Mutating a nanobody against a bacterial heavy metal transporter

The target, a bacterial heavy metal transporter (possibly just one domain of it): MEKKTYSVPAISCGHCVRAIVNELEDLPGVGQITGDADGKTVTVSFEAPATPDLIQSKLAEIGYPAAALS

The starting nanobody (VHH, 125 residues): QVQLQESGGGLVQAGGSLRLSCAASGRTDSINAMGWFRKAPGKEREFVAAISLRTGIEYYADSVKGRFAFSRDNAKNTVYLQMNSLKPEDTAVYYCVAWVARDRSDYEHEIYNYWGQGTQVTVSS

Predicted starting complex, target first:
């Protein structure tokens, strides 16, 4: 599995993080998802069919555009 | 906690068709997605196809797009993979996989995967 942390500046509270985590868990190939409301980040481990582009596209779709930090 | 039973494999001539089935049992209400991987001798396991059970969105490897198609029977927790225009390079053991989300906290989810024992597909030229 590959692991990436995304900056998600639109996160404002724990409710935002819960929405993001719930949406990402629907992607086949996602393993571990961890959100940090204070840091405004989401860390995702993944393998095919999930990809960084698919994860970022899904986040943008729900109003939480993201940029990869690592 | 989830058991998967594949069926529908076999021997078929190139250009032929097969339909694979994968029936899930156990704690099936927690399954987020189901799909297929394949393993051919001398090759790494590769992704074939998956479907998100909540959204119905289907994902296919480029090598099978246009030839393989999903369908499902939600009442029976069963997904089907229709494989058309089969080629000798499709020969492999096909494994069903289920992705199951498990909440650890409001901010942390872990997705587990469960695998079937596999069904052999052999495509002769």
């Amino acid at each position: 599995m590959e692991k990436k942390t995304y900056s998600v500046p639109a996160i404002s509270c724990g409710h935002c993080v819960r929405a993001i985590v719930n949406e990402l868990e629907d992607l086949p190939g996602v393993g571990q998802i961890t959100g940090d409301a204070d840091g405004k980040t989401v860390t995702v481990s993944f393998e095919a069919p999930a990809t960084p582009d698919l994860i970022q596209s899904k986040l943008a779709e729900i109003g939480y555009p993201a940029a990869a930090l690592s | 906690q989830v058991q998967l039973q594949e069926s529908g494999g076999g021997l078929v001539q190139a250009g032929g068709s097969l339909r694979l089935s994968c029936a899930a049992s156990g704690r099936t209400d927690s399954i987020n997605a189901m799909g297929w991987f394949r393993k051919a001798p001398g090759k790494e396991r590769e992704f074939v196809a998956a479907i998100s059970l909540r959204t119905g969105i289907e994902y296919y490897a480029d090598s099978v797009k246009g030839r393989f198609a999903f369908s499902r029977d939600n009442a029976k927790n069963t997904v089907y993979l229709q494989m058309n225009s089969l080629k000798p390079e499709d020969t492999a053991v096909y494994y069903c996989v289920a992705w199951v989300a498990r909440d650890r906290s409001d901010y942390e989810h872990e997705i587990y995967n469960y695998w079937g024992q596999g069904t052999q597909v052999t495509v002769s030229s």

The site covers a target helix from Gly14 to Asp26, the following loop around Pro28, and a strand from Gly31 to Gly35, with Pro49 and Leu54 alongside. The nanobody's CDR3 pairs with that strand through backbone hydrogen bonds, while CDR1, CDR2 and the binder's Trp99 gather around the loop. Residues are numbered sequentially along each chain, not by an antibody scheme.

All structures and binding outcomes here are computed predictions, and none comes from an experiment. Each round mutates the current lead, meaning the best design up to that point, and is compared with it.

Round 1. L53R puts a positive charge in CDR2, replacing a leucine that has no lasting contact with the target. Predicted binding is about the same, and the starting design remains the current lead. Arg53 finds no steady partner either, which probably explains why such a different side chain matters so little.

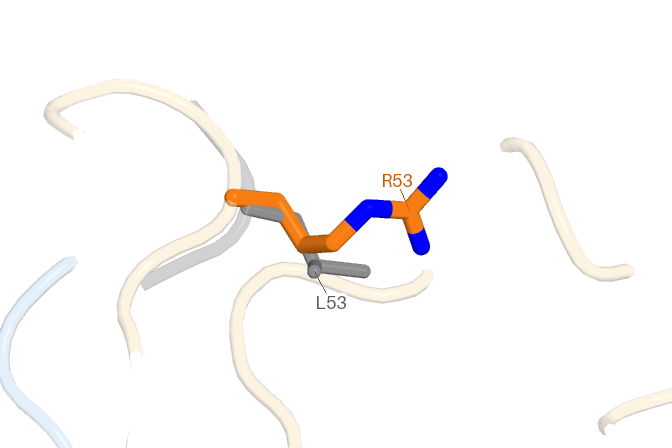
L53R, with the old side chain gray and the new one orange; target residues, blue in other close-ups, are too distant to be drawn. In every panel, a dashed line is a polar contact in that particular model; only those that persist from model to model count as bonds in the text.

Round 2. D106S removes a negative charge from CDR3, where Asp106 only grazes the target's Arg18. The mutation makes no real difference to predicted binding and is not kept. Ser106 grazes the same arginine, so the charge seems to contribute little in this design.

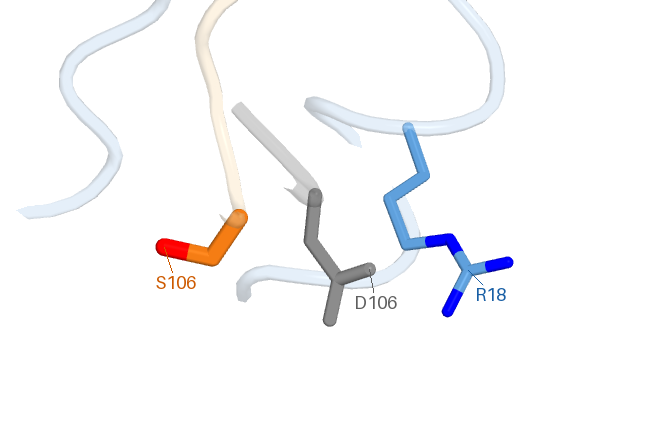
D106S beside the target's Arg18.

Round 3. S52L replaces a CDR2 serine that hydrogen bonds to the backbone of the target's Asp26. This is predicted to weaken binding, so serine stays. The variant cannot be placed on the target with confidence, leaving its contacts unknown. Leucine has no hydroxyl to make that bond, and its bulk may be awkward so near the target's backbone.

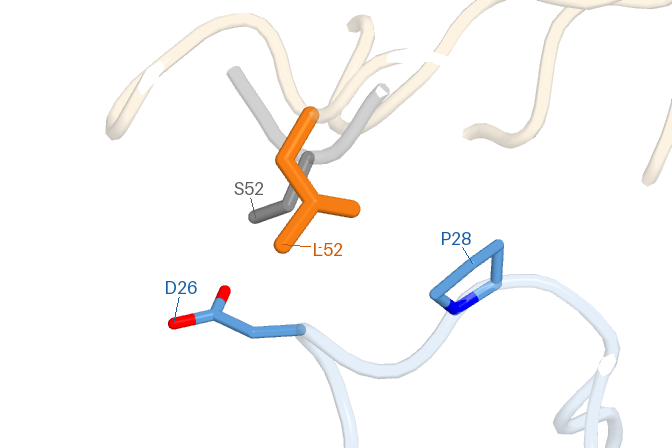
S52L with the target's Asp26 and Pro28.

Round 4. Y107M changes a CDR3 tyrosine that rests against the target's Gly14 and Val17 and shares a backbone hydrogen bond with its Gly35. Predicted binding holds level, and the current lead is unchanged. Met107 keeps all three contacts, suggesting that an aromatic ring is not required here.

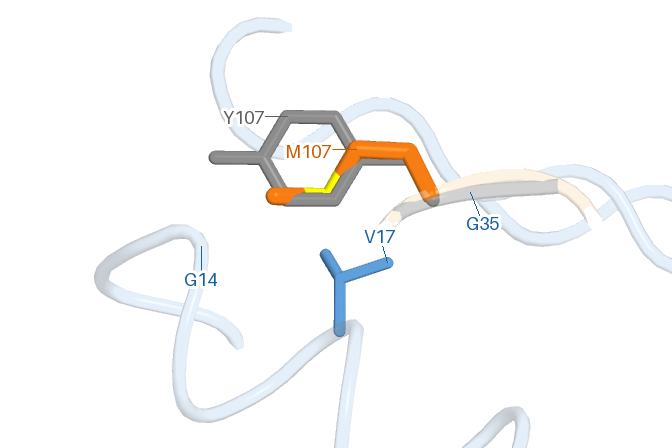
Y107M with the target's Gly14, Val17 and Gly35.

Round 5. D103A removes a CDR3 carboxylate that lies close to another, on the target's Glu25. Predicted binding is stronger, and this variant becomes the current lead. Ala103 makes no steady contact itself, so the likely benefit is relief from repulsion between two negative charges. Elsewhere, the binder's Asn32 moves its hydrogen bond from the backbone of target Glu25 to Asp26, and the binder's Tyr107 now also touches target Arg18.

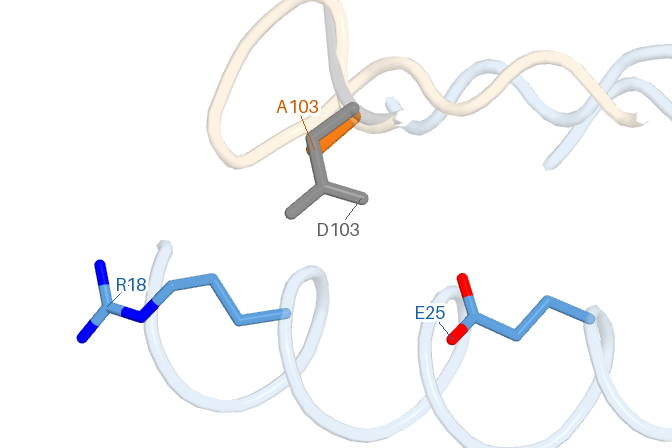
D103A near the target's Arg18 and Glu25.

Round 6. A50V, Y107G and I111V come together. In CDR2, Ala50 touches the target's Pro28. In CDR3, Tyr107 lies on target Gly14, Val17 and Arg18, Ile111 lies on target Glu25, Val30, Gly31 and Ile33, and both make backbone bonds to the strand. Predicted binding is far weaker, and all three mutations are dropped. No reliable complex emerges. Crowding at position 50, a floppier backbone at 107 and reduced packing at 111 are all plausible, but this round cannot separate them.

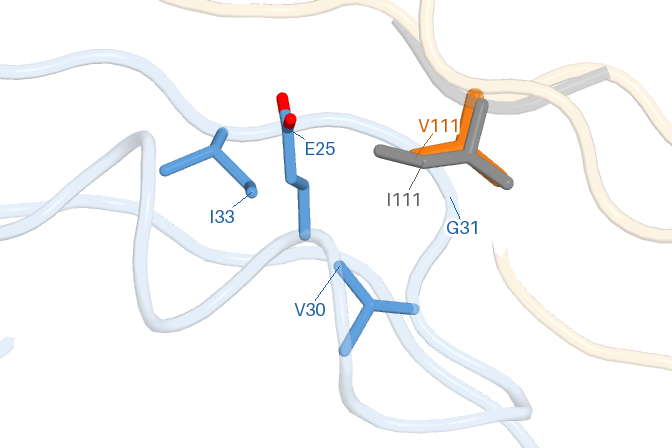
I111V, overlaid on the current lead's pose, with the target's Glu25, Val30, Gly31 and Ile33.

Round 7. H109L alters a CDR3 histidine that touches the target's Val21, hydrogen bonds to its Glu25 and pairs with the backbone of its Ile33. Binding is predicted to stay much the same, so histidine remains. Leu109 keeps the backbone bond and lies against all three residues, while several contacts shift elsewhere. The extra nonpolar contact may roughly repay the lost side-chain hydrogen bond.

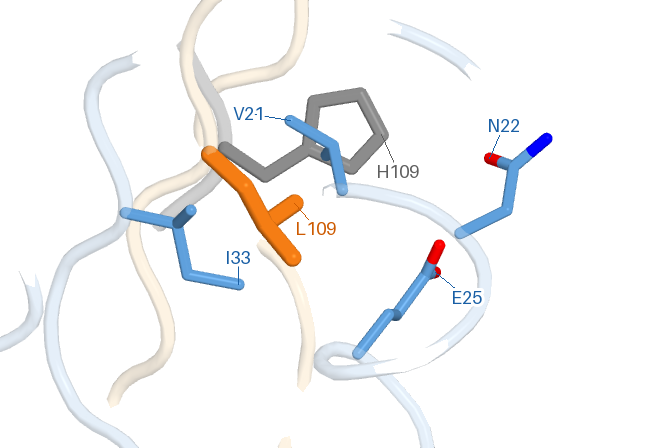
H109L among the target's Val21, Asn22, Glu25 and Ile33.

Round 8. R54Q neutralizes a CDR2 arginine that forms salt bridges with the target's Glu23 and Asp26. There is no appreciable change in predicted binding, and the mutation is set aside. Gln54 still leans on target Asp26, and the binder's Tyr59 gains contact with target Leu27. The lost bridges may be worth little, as is common when water competes for surface charges.

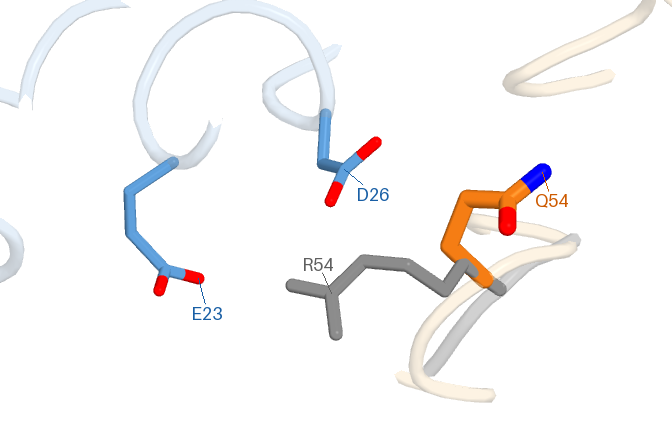
R54Q with the target's Glu23 and Asp26.

Round 9. Y107S puts a small polar side chain in place of the ring covering the target's Gly14, Val17 and Arg18. Predicted binding is comparable, and the current lead keeps its tyrosine. Ser107 loses that packing but retains the backbone hydrogen bond to target Gly35, which suggests that the main chain does the useful work here.

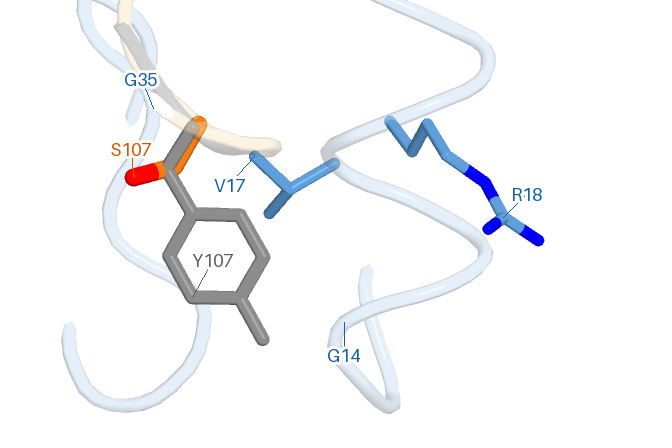
Y107S with the target's Gly14, Val17, Arg18 and Gly35.

Round 10. I111F enlarges the CDR3 residue nestled among the target's Glu25, Val30, Gly31 and Ile33. Predicted binding is weaker, so isoleucine stays. Phe111 keeps the backbone bond to target Gly31 but no longer touches Ile33, and the binder's Asn32 and Arg54 each lose a polar contact. A flat, larger ring probably fits this spot less well than a branched aliphatic chain.

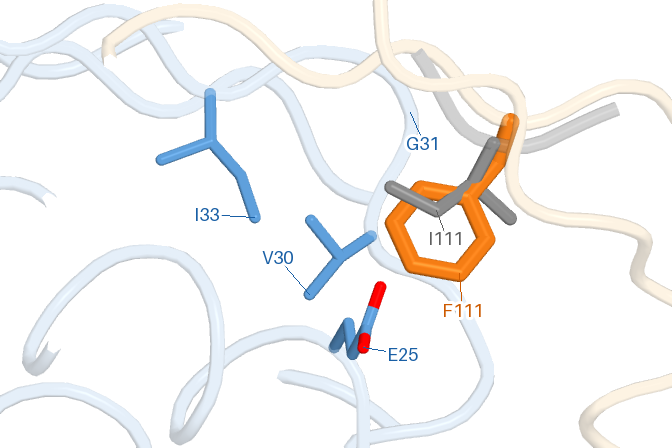
I111F among the target's Glu25, Val30, Gly31 and Ile33.

Round 11. I111E swaps the same isoleucine, with its contacts to the target's Glu25, Val30, Gly31 and Ile33, for an acid. The mutation is predicted to weaken binding greatly and is discarded. There is no trustworthy bound structure to inspect, but a carboxylate here would presumably be partly buried against nonpolar side chains and repelled by target Glu25.

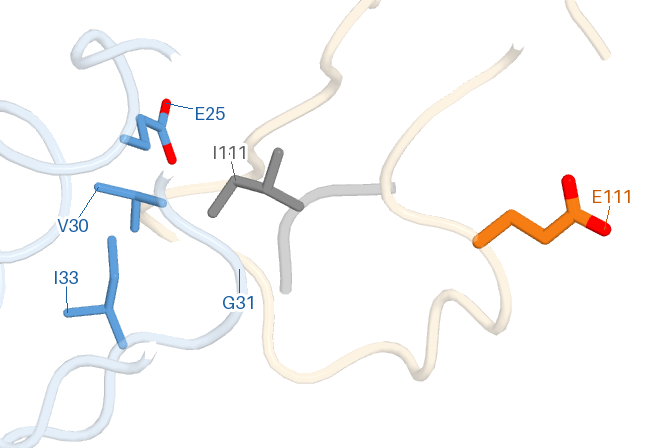
I111E, overlaid on the current lead's pose, with the target's Glu25, Val30, Gly31 and Ile33.

Round 12. H109R replaces the histidine that touches the target's Val21 and hydrogen bonds to its Glu25. This is predicted to strengthen binding, and it joins D103A in the current lead. Arg109 forms a salt bridge with target Glu25, hydrogen bonds to Asn22, and lies along Val21, Glu25 and Ile33 with the backbone bond intact. Arginine seems to supply the packing that leucine offered, plus a complementary charge.

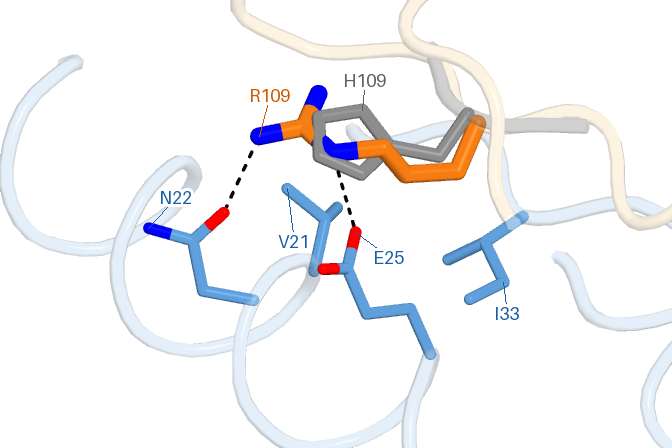
H109R among the target's Val21, Asn22, Glu25 and Ile33.

Round 13. A33M, S52I and D106Y enlarge one residue in each CDR. In the current lead, Ala33 touches target Pro28, Ser52 just brushes target Asp26, and Asp106 now has a salt bridge with target Arg18. Together the mutations give weaker predicted binding, and none is kept. Met33 spreads over target Asp26, Leu27 and Pro28, Ile52 meets Asp26, and Tyr106 contacts Arg18 without the charge pairing. Meanwhile the binder's Arg54 and Tyr59 lose contacts, and its Arg109 sits near the like charge of target Arg18. Added bulk may displace CDR2, though no single mutation can be blamed.

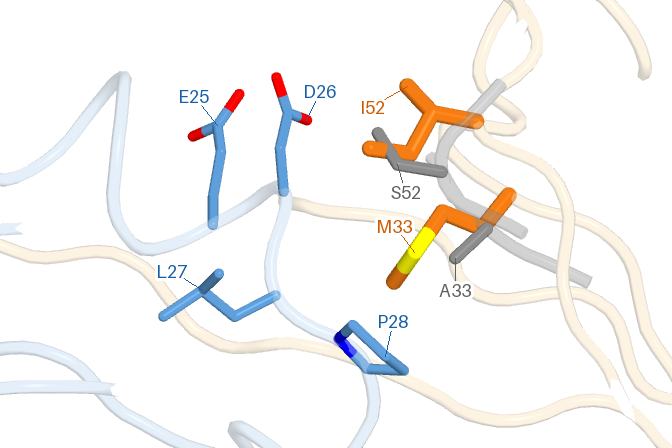
A33M and S52I with the target's Glu25, Asp26, Leu27 and Pro28.

Round 14. Y59K changes a CDR2 tyrosine lying against the target's Pro28 and Leu54. Predicted binding is much weaker, and tyrosine is retained. The variant has no dependable placement on the target. Aromatic rings sit well on proline, and a flexible, charged lysine is probably a poor cover for this nonpolar patch.

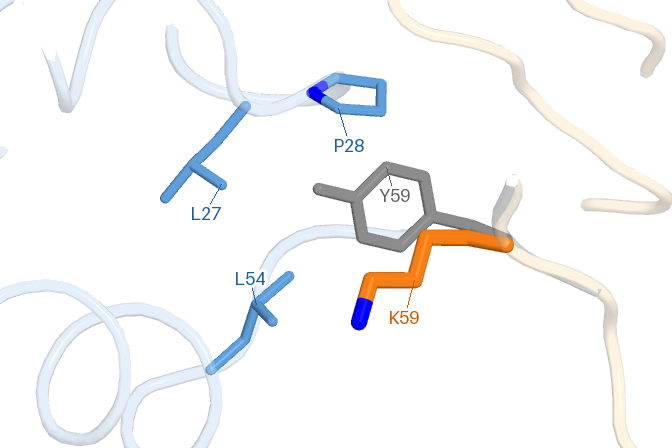
Y59K, overlaid on the current lead's pose, with the target's Leu27, Pro28 and Leu54.

Round 15. A103V adds bulk to the CDR3 alanine from round 5, which has no persistent target contact. Predicted binding is essentially unchanged, so alanine stays. Val103 makes no such contact either, supporting the idea that the earlier gain comes from removing aspartate.

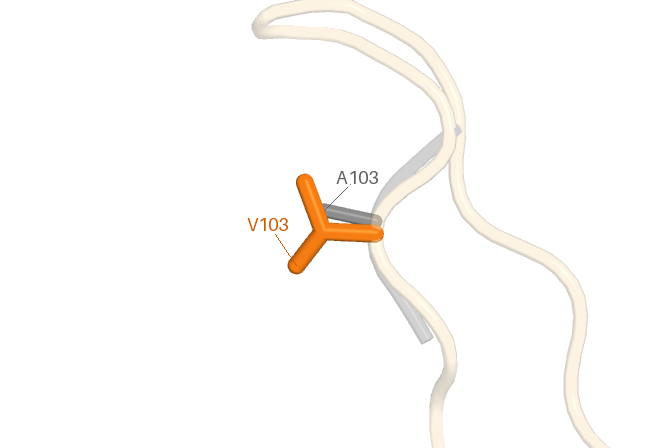
A103V, with no target residue near enough to be drawn.

Round 16. A101L, R102A and E108S all fall in CDR3. Ala101 touches target Glu25, Arg102 has no steady partner, and Glu108 rests on target Thr34. The combination is predicted to strengthen binding, and all three enter the current lead. The new residues do little directly: Leu101 skims target Glu25, Ala102 stays clear, and Ser108 skims target Ile33 and Thr34. Elsewhere, the binder's Asn32 and Ser52 regain hydrogen bonds to the backbone of target Glu25 and Asp26, respectively, and its Thr55 meets Asp26, while a few other contacts lapse. The nanobody may settle a little differently, but the contacts do not clearly explain the gain or single out a mutation.

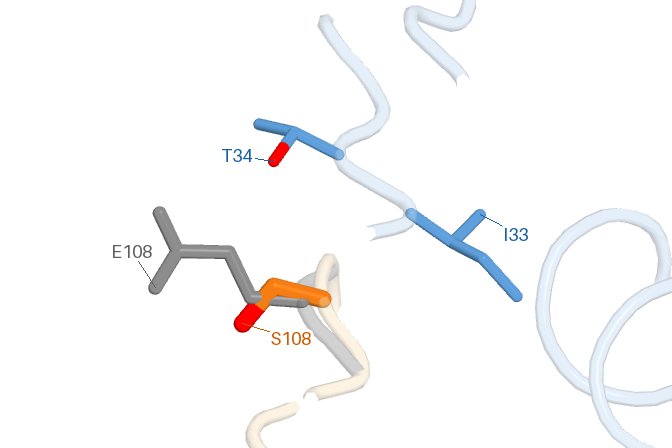
E108S beside the target's Ile33 and Thr34.

Round 17. A33Y puts an aromatic ring in CDR1, where alanine's methyl group meets the target's Pro28. Predicted binding is far weaker, and the current lead stands. Tyr33 reaches target Asp26, Leu27 and Pro28 and hydrogen bonds to the Asp26 backbone, but the binder's Ala50, Ser52 and Thr55 all lose contacts with that stretch. The ring probably props CDR2 away from the target, gaining its own contacts at its neighbours' expense.

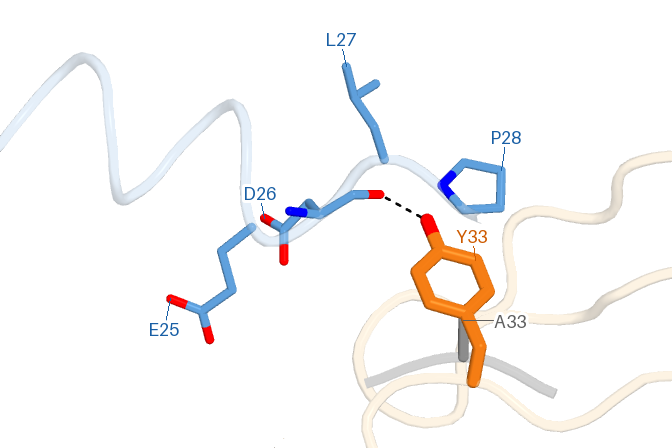
A33Y with the target's Glu25, Asp26, Leu27 and Pro28.

Round 18. Y107H substitutes a smaller, more polar ring for the tyrosine on the target's Gly14 and Val17. Predicted binding hardly moves, and the mutation is not carried forward. His107 gives up that packing but keeps the backbone bond to target Gly35, and the binder's Glu110 gains a hydrogen bond to target Gln32. As with methionine and serine, the side chain appears secondary.

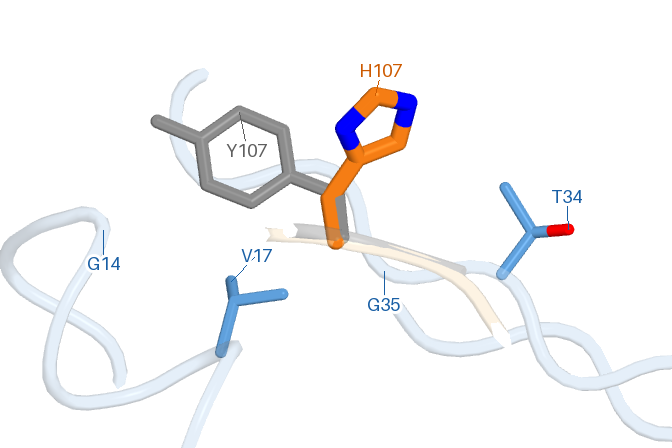
Y107H with the target's Gly14, Val17, Thr34 and Gly35.

Round 19. R109H restores the original residue where arginine bridges to the target's Glu25, hydrogen bonds to its Asn22 and lies on its Val21 and Ile33. The reversal is predicted to weaken binding sharply, so arginine stays. His109 keeps the backbone bond, touches target Val21 and Asn22 and hydrogen bonds to Glu25. It lacks the salt bridge and the packing against Glu25 and Ile33, which likely accounts for the loss. The gap is wider than in round 12, so the round 16 mutations may have increased the reliance on arginine.

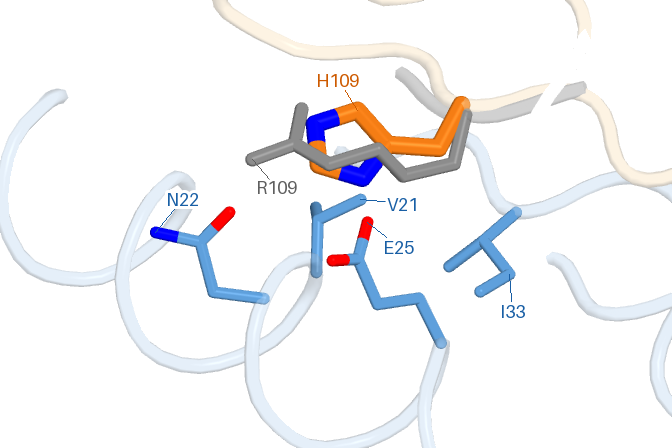
R109H among the target's Val21, Asn22, Glu25 and Ile33.

The best design overall is the lead from round 16, carrying A101L, R102A, D103A, E108S and H109R. Its predicted binding is far stronger than the starting nanobody's, and its interface is modelled with confidence.

Its sequence: QVQLQESGGGLVQAGGSLRLSCAASGRTDSINAMGWFRKAPGKEREFVAAISLRTGIEYYADSVKGRFAFSRDNAKNTVYLQMNSLKPEDTAVYYCVAWVLAARSDYSREIYNYWGQGTQVTVSS

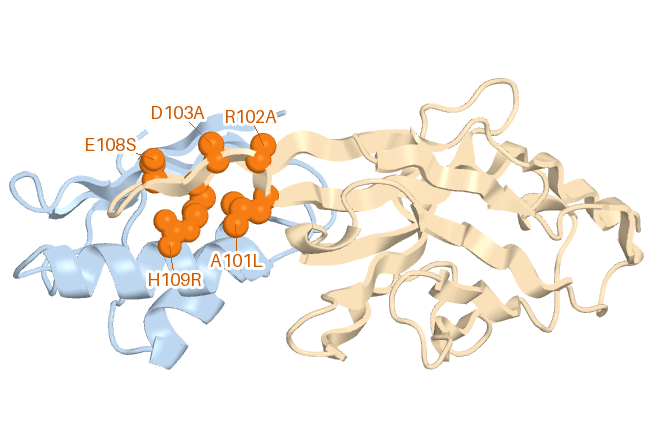
The whole final complex, with the target pale blue, the binder pale orange and the side chains that differ from the start as orange spheres.

For this target, the predictions favor a CDR3 whose backbone at positions 107, 109 and 111 pairs with the target's Gly35, Ile33 and Gly31. Binder position 109 does best with arginine, which is long enough to pack against the helix and strand and is charged to complement target Glu25. Position 111 favors isoleucine over an aromatic or acidic residue, and position 103 favors a neutral one such as alanine or valine. Leu101, Ala102 and Ser108 are supported only as a set.

Around the target's Pro28, the predictions favor tyrosine at binder position 59 and small residues close in, namely Ala33 and the hydrogen-bonding Ser52. The binder's Ala50 and Trp99 also touch this proline, but neither is tested alone. There is more freedom at binder positions 53, 54, 106 and 107, where the single mutations tried leave predicted binding about level, although Asp106 is tested alone only before its salt bridge forms.

The things to avoid, on these predictions, are negative charge near the target's Glu25, bulky side chains at binder positions 33 and 52, and lysine in place of the binder's Tyr59.